Client: Which surface of the target does this binder cover?

Consultant: A mostly helical face of 6,7-dimethyl-8-ribityllumazine synthase from Leuconostoc mesenteroides subsp. mesenteroides, with a strand running between the helices. All structures and outcomes here are computed predictions, untested by experiment.

Client: The target sequence is: MIYKAKLIDQTNKKIAIVASKFNDLIVKQLISGAQESLEMHGIDESNIDIIWVPGALEIPMVAKRIAQVQKYDGIVTLGAVIKGDTDHYDLVINGVANGISQISLSTDVPIVFGVLTTDTLEQAQQRSGAKSGNKGAEVALSLLELINIFEQIKSI

The starting 90-residue minibinder is: MIEELEKIKKELFELITGDFSEEEYKRRLKKLAKELKRTVKKHPKAVKAINSIIDLMSKFKIPAQLQQLAFLLFTIVNAMLQKRKKKAAQ

This is the structural model for those sequences.
């Protein structure tokens, strides 16, 4: 009884998941893993919002707007960029990594990078809930531990 | 300094987009964190942030979590590059 009440009060955080629609079957698995990890650590399902964007390059702008709304304690970014699916692979992975990095410098909300970048669909499947675990679940756990580091990085 | 930061950034980007073992992530992160710390030694807040990331390497054991540490170092490099470009434009 006392443990349940304290756990609920201590874990009443709001999390946004910004997810790209490209390769949506993979990204849905990443979302499921992230949700499960957050819920296992006491974050209520009603406090997890999922925001879909068309592609990985739209993640930084939307994450910035979500951070500016100031109702979220953390942001998980999820996507899957597979080299064989795009002629612009290097452009996309550079744009999304640098874009999320820039937003992390300018916001007061911790943001974790959960965009899969793989050579093949099979590699993405292996990292989204198959043989190699679930990257969505793993970066969601990292979000819960990175709050203090984010405060130090912001103060640079 | 800019050339050193860009080299470190490129190596961190490889860790962010790659898929390596726990041992290889820790080895490369430890090397890059030490190089970055030496490069930005005159910036105590950056050094403190890098030290906090190094401390987390002992707690993180999953490759995806270690990859997130590479992303945090990448963010520090971007912050330092922004400061250098702003200073050079003055």
């Amino acid at each position: 009884m006392i443990y349940k009440a304290k756990l609920i009060d201590q874990t009443n955080k709001k999390i946004a998941i910004v997810a790209s629609k490209f390769n949506d079957l993979i990204v849905k698995q990443l979302i499921s893993g992230a949700q499960e990890s957050l819920e296992m650590h006491g974050i209520d399902e009603s406090n997890i919002d999922i925001i879909w964007v068309p592609g990985a390059l739209e993640i930084p702008m939307v994450a910035k707007r979500i951070a500016q709304v100031q109702k979220y304690d953390g942001i998980v970014t999820l996507g899957a960029v597979i080299k064989g699916d795009t002629d612009h692979y290097d452009l996309v992975i550079n744009g999304v990594a640098n874009g999320i990095s820039q937003i992390s410098l300018s916001t007061d909300v911790p943001i974790v990078f959960g965009v899969l970048t793989t050579d093949t669909l099979e590699q993405a499947q292996q990292r989204s809930g198959a043989k190699s675990g679930n990257k969505g679940a793993e970066v969601a756990l990292s979000l819960l531990e990175l709050i203090n580091i984010f405060e130090q990085i912001k103060s640079i | 300094m800019i050339e050193e930061l860009e080299k470190i950034k490129k190596e961190l980007f490889e860790l962010i987009t790659g898929d390596f073992s726990e041992e290889e992530y820790k080895r490369r992160l430890k090397k890059l964190a030490k190089e970055l710390k030496r490069t930005v030694k005159k910036h105590p807040k950056a050094v403190k942030a890098i030290n906090s990331i190094i401390d987390l390497m002992s707690k993180f054991k999953i490759p995806a979590q270690l990859q997130q540490l590479a992303f945090l170092l990448f963010t520090i490099v971007n912050a330092m590059l922004q400061k250098r470009k702003k200073k050079a434009a003055q």

Consultant: Replacements are always in the binder, and residues numbered above 90 are the target's. Each candidate is compared with the reference, the best design so far.

Client: What does changing leucine 72 to phenylalanine and glutamine 82 to serine do to affinity? Leu72 grazes Leu146, and Gln82 grazes Gln102 and Leu105.

Consultant: Nothing meaningful; predicted affinity holds steady, and the reference stays. Phe72 meets Leu146, Phe150 and Ile153, while Ser82 has no lasting partner. Packing lost elsewhere may offset the gain.

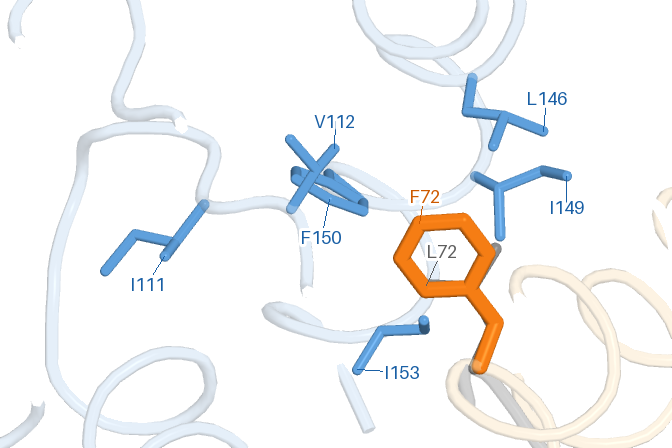
Leucine 72 to phenylalanine near Leu146, Phe150 and Ile153, with the old side chain gray, the new orange and target residues blue. Throughout, dashed lines are the polar contacts of just the one model drawn; a bond that most other predictions lack is treated as absent in the text.

Client: True or false: phenylalanine 13 to isoleucine with threonine 75 to alanine strengthens binding. Phe13 covers Ile93, Asn94 and Ala97; Thr75 hydrogen-bonds to Ser101 and touches Leu105.

Consultant: False; predicted binding gets far weaker. No reliable bound arrangement emerges. Shrinking both side chains may remove too much packing, but their effects cannot be separated.

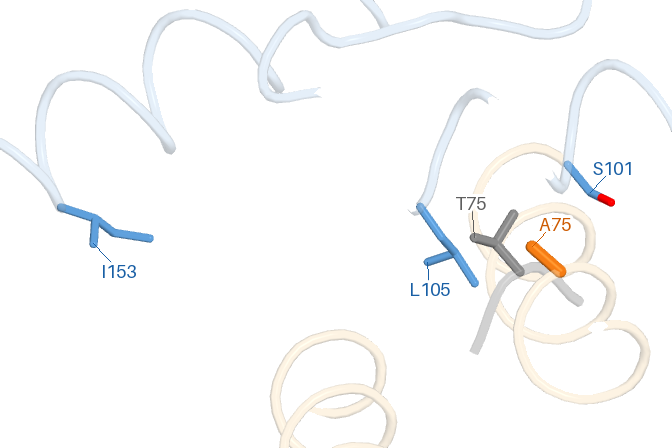
Threonine 75 to alanine beside the target's Ser101, Leu105 and Ile153.

Client: If you tried glutamine 67 to tryptophan and phenylalanine 71 to arginine, what would you anticipate? Gln67 hydrogen-bonds to Lys135; Phe71 sits among Ala97, Ile100, Ser101 and Phe113.

Consultant: A large predicted decline. The binder's placement becomes uncertain. Burying arginine's charge in a mostly nonpolar pocket is plausibly costly, though the bulky tryptophan may contribute.

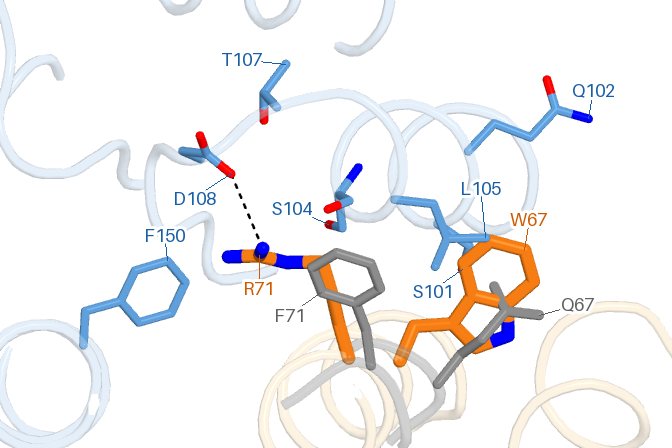
Phenylalanine 71 to arginine and glutamine 67 to tryptophan, with the old binder overlaid on the new pose and the target's Ser101, Leu105 and Phe150 drawn.

Client: What would you expect from isoleucine 16 to valine and threonine 75 to isoleucine, if anything? Ile16 rests on Phe113; Thr75 bonds to Ser101 and touches Leu105.

Consultant: Probably stronger binding, the predictions say, so this becomes the reference. Val16 keeps Phe113, while Ile75 trades the hydrogen bond for packing against Ser101, Ser104, Leu105 and Ile153. That patch seems to suit nonpolar bulk, although neither replacement appears alone.

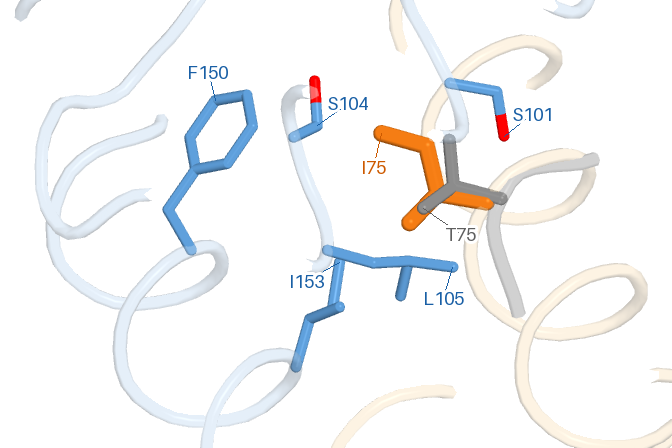
Threonine 75 to isoleucine among the target's Ser101, Ser104, Leu105 and Ile153.

Client: What do serine 52 to methionine and phenylalanine 71 to leucine do to affinity? Ser52 touches Ile149 and hydrogen-bonds to Gln152; Phe71 contacts Ile100, Ser101 and Phe113.

Consultant: They lower predicted affinity sharply. Met52 keeps both neighbors without the hydrogen bond, and Leu71 only skims Ile100, Ile111 and Phe113. Leucine may be too small for the ring's pocket, though the lost bond could also matter.

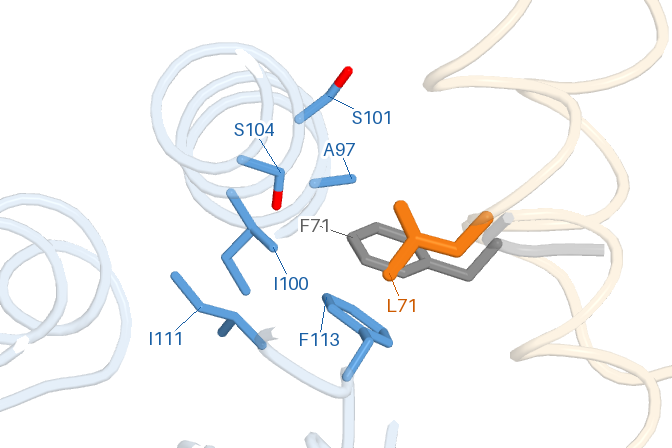
Phenylalanine 71 to leucine near the target's Ile100, Ile111 and Phe113.

Client: True or false: binding strengthens with phenylalanine 13 to isoleucine, glutamine 68 to alanine, phenylalanine 74 to tyrosine and glutamine 82 to lysine. Phe13 covers Ile93, Asn94 and Ala97; Gln68 hydrogen-bonds to Phe113's backbone; Phe74 lies on Ala97, Asn98 and Ser101; Gln82 grazes Leu105.

Consultant: False; modelled binding is much weaker. Ile13 retains only Asn94, Ala68 cannot make that backbone bond, Tyr74 hydrogen-bonds to Asn98 but leaves Ala97, and Lys82 finds no stable partner. The combined losses probably outweigh the new bond.

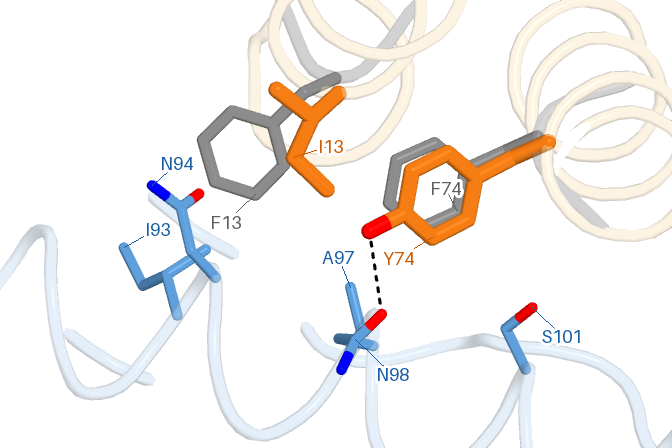
Phenylalanine 74 to tyrosine and phenylalanine 13 to isoleucine along the target's Asn94, Ala97 and Asn98.

Client: If you tried phenylalanine 13 to tyrosine and phenylalanine 74 to histidine, what would you anticipate? Both original rings lie against the target helix around Ala97.

Consultant: A steep decline in computed binding. The binder shifts, and neither new ring keeps hold of the target. This stretch may prefer less polar rings, so aromatic shape alone seems insufficient.

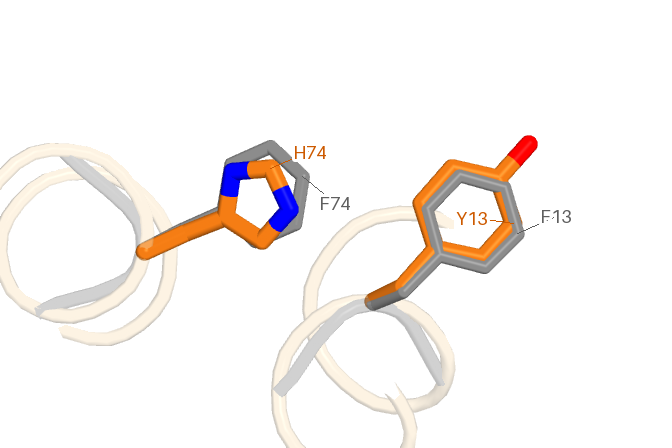
Phenylalanine 13 to tyrosine and phenylalanine 74 to histidine, with the old binder overlaid on the new pose and no target residue within drawing range.

Client: Tell me what you expect from glutamine 65 to glutamate and alanine 79 to leucine. Gln65 brushes Glu138, Leu141, Ser142 and Glu145; Ala79 touches Leu105.

Consultant: Stronger binding is expected, and both join the reference. Leu79 spans Leu105 and Ile156, while Glu65 sits near the similarly charged Glu145. Added nonpolar packing is the likelier benefit; the contacts suggest no advantage for glutamate.

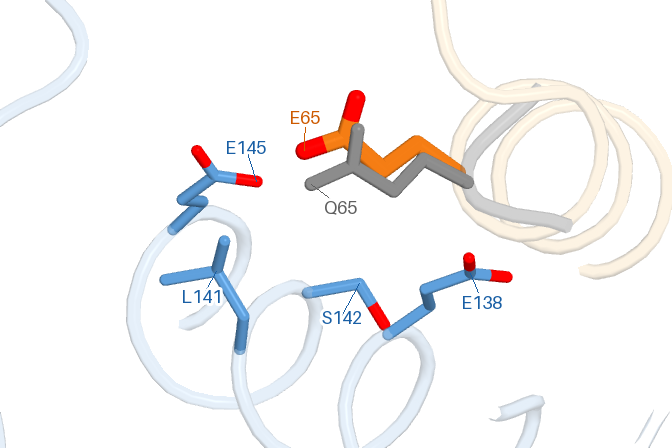
Glutamine 65 to glutamate near the target's Glu138, Leu141, Ser142 and Glu145.

Client: What do threonine 17 to tyrosine and leucine 69 to arginine do to affinity? Thr17 touches Ile93 and makes a backbone hydrogen bond with Thr117; Leu69 grazes Leu146.

Consultant: They greatly lower predicted affinity. The binder has no dependable placement. Tyrosine may crowd its site, or arginine's charge may sit poorly beside nonpolar Leu146.

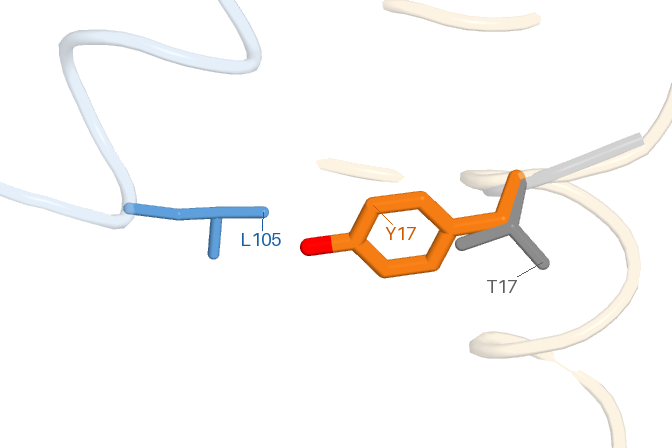
Threonine 17 to tyrosine, with the old binder overlaid on the new pose and the target's Leu105 drawn.

Client: True or false: leucine 56 to phenylalanine with alanine 64 to threonine strengthens binding. Leu56 touches Ile149, and Ala64 touches Glu138.

Consultant: True, predicted binding improves slightly, making this the reference. Phe56 adds Leu146, while Thr64 hydrogen-bonds to Glu138 and reaches Lys135 and Val139. Either could supply the small gain.

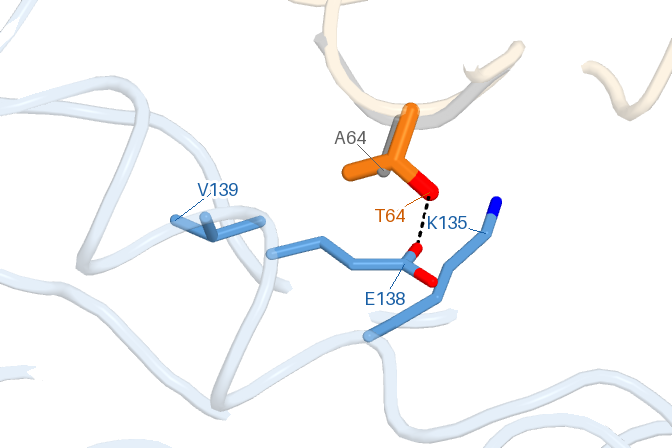
Alanine 64 to threonine beside the target's Lys135, Glu138 and Val139.

Client: If you tried valine 16 to tryptophan and alanine 49 to asparagine, what would you anticipate? Val16 rests on Phe113; Ala49 brushes Gln152, Ile153 and Ile156.

Consultant: A large modelled decline. The bound arrangement is too uncertain to read. Tryptophan may overfill a space that accepts valine or isoleucine, though asparagine could share the blame.

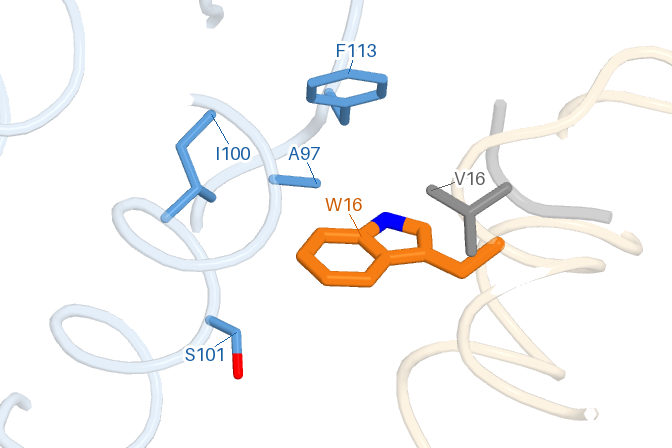
Valine 16 to tryptophan near the target's Ala97, Ile100 and Phe113.

Client: What would you expect from threonine 64 to alanine and leucine 72 to isoleucine? Thr64 bonds to Glu138 and touches Lys135 and Val139; Leu72 now nestles among Leu146, Ile149, Phe150 and Ile153.

Consultant: Probably far weaker binding, by the prediction. No trustworthy contacts emerge to explain it. Alanine gives up a hydrogen bond, and isoleucine, branching nearer the backbone, may fit poorly.

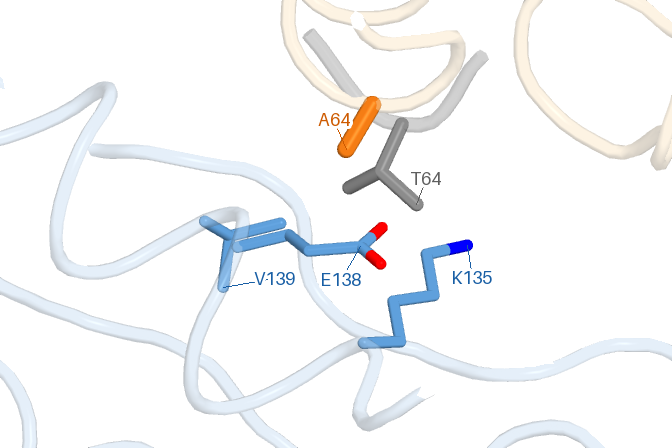
Threonine 64 to alanine beside the target's Lys135, Glu138 and Val139.

Client: What happens to affinity with phenylalanine 56 to lysine, methionine 57 to isoleucine, threonine 64 to alanine and valine 77 to threonine? Phe56 contacts Leu146 and Ile149, Thr64 has those same partners, and Met57 and Val77 have no steady ones.

Consultant: Predicted affinity rises slightly, and all four enter the reference. Lys56 keeps Ile149, Ala64 touches Glu138, and Ile57 and Thr77 stay unengaged. The binder's Gln68 gains packing against Phe113 and Val139, but the cause remains unclear. Alanine being tolerated here points toward Ile72 as the previous candidate's problem.

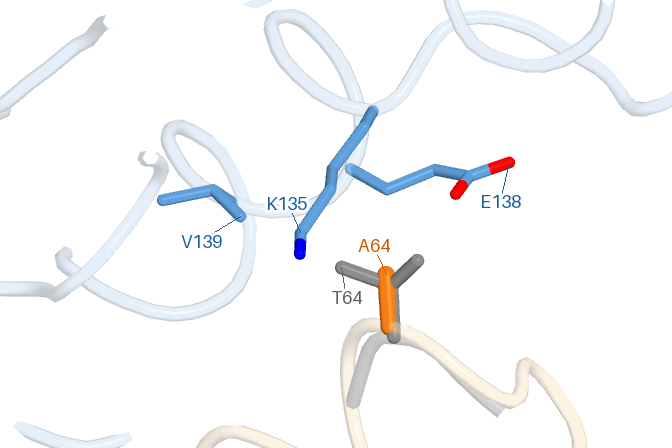
Threonine 64 to alanine, with the target's Lys135, Glu138 and Val139.

Client: True or false: leucine 72 to alanine with alanine 89 to lysine strengthens binding. Leu72 contacts Leu146, Ile149, Phe150 and Ile153; Ala89 has no regular partner.

Consultant: False; predicted binding is essentially unchanged, so the reference stays. Ala72 just brushes Ile149 and Ile153, Lys89 remains unengaged, and the binder's Gln82 gains a hydrogen bond to Gln102. Apparently, filling position 72 matters less than avoiding an awkward shape.

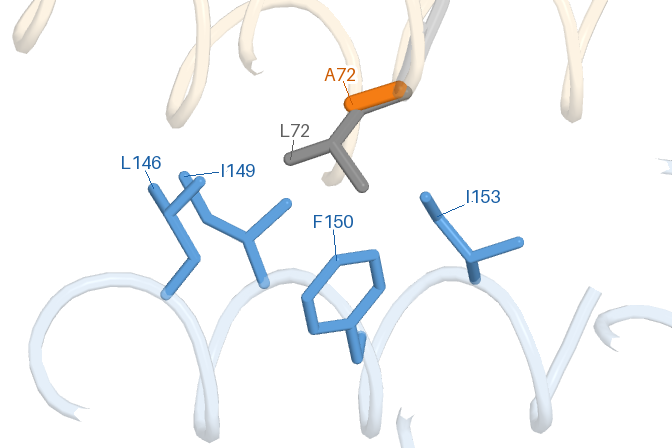
Leucine 72 to alanine near the target's Leu146, Ile149, Phe150 and Ile153.

Client: Which design is best overall?

Consultant: The current reference, predicted to bind far better than the start. It carries Val16, Lys56, Ile57, Glu65, Ile75, Thr77 and Leu79, and its sequence is: MIEELEKIKKELFELVTGDFSEEEYKRRLKKLAKELKRTVKKHPKAVKAINSIIDKISKFKIPAELQQLAFLLFIITNLMLQKRKKKAAQ

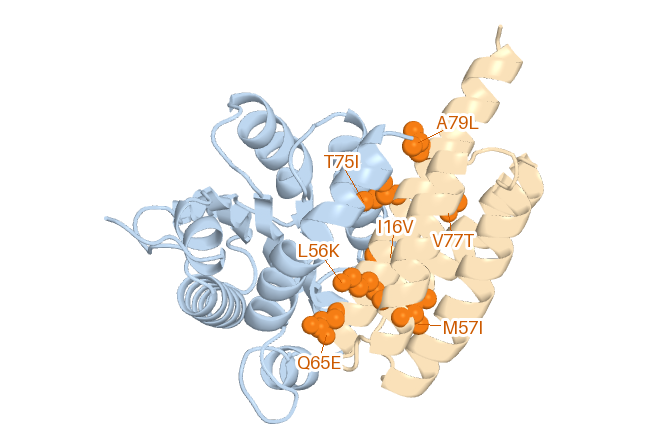
The whole final complex, with the target pale blue, the binder pale orange and side chains differing from the start as orange spheres.

Client: What does this target want from a binder?

Consultant: The predictions favor phenylalanines at binder positions 13, 71 and 74, covering the target helix from Ile93 to Ser101, and a compact nonpolar residue at 16 against Phe113. They also favor larger aliphatic side chains at 75 and 79, around Leu105. The best design keeps hydrogen bonds from Thr17, Ser52, Gln67 and Gln68, while positions 56, 64 and 72 allow some variety.

They disfavor smaller or more polar substitutes for those phenylalanines, bulky rings at 16, 17 or 67, arginine at 69 or 71, and probably isoleucine at 72. Because the replacements come in groups, each single-position preference remains an inference.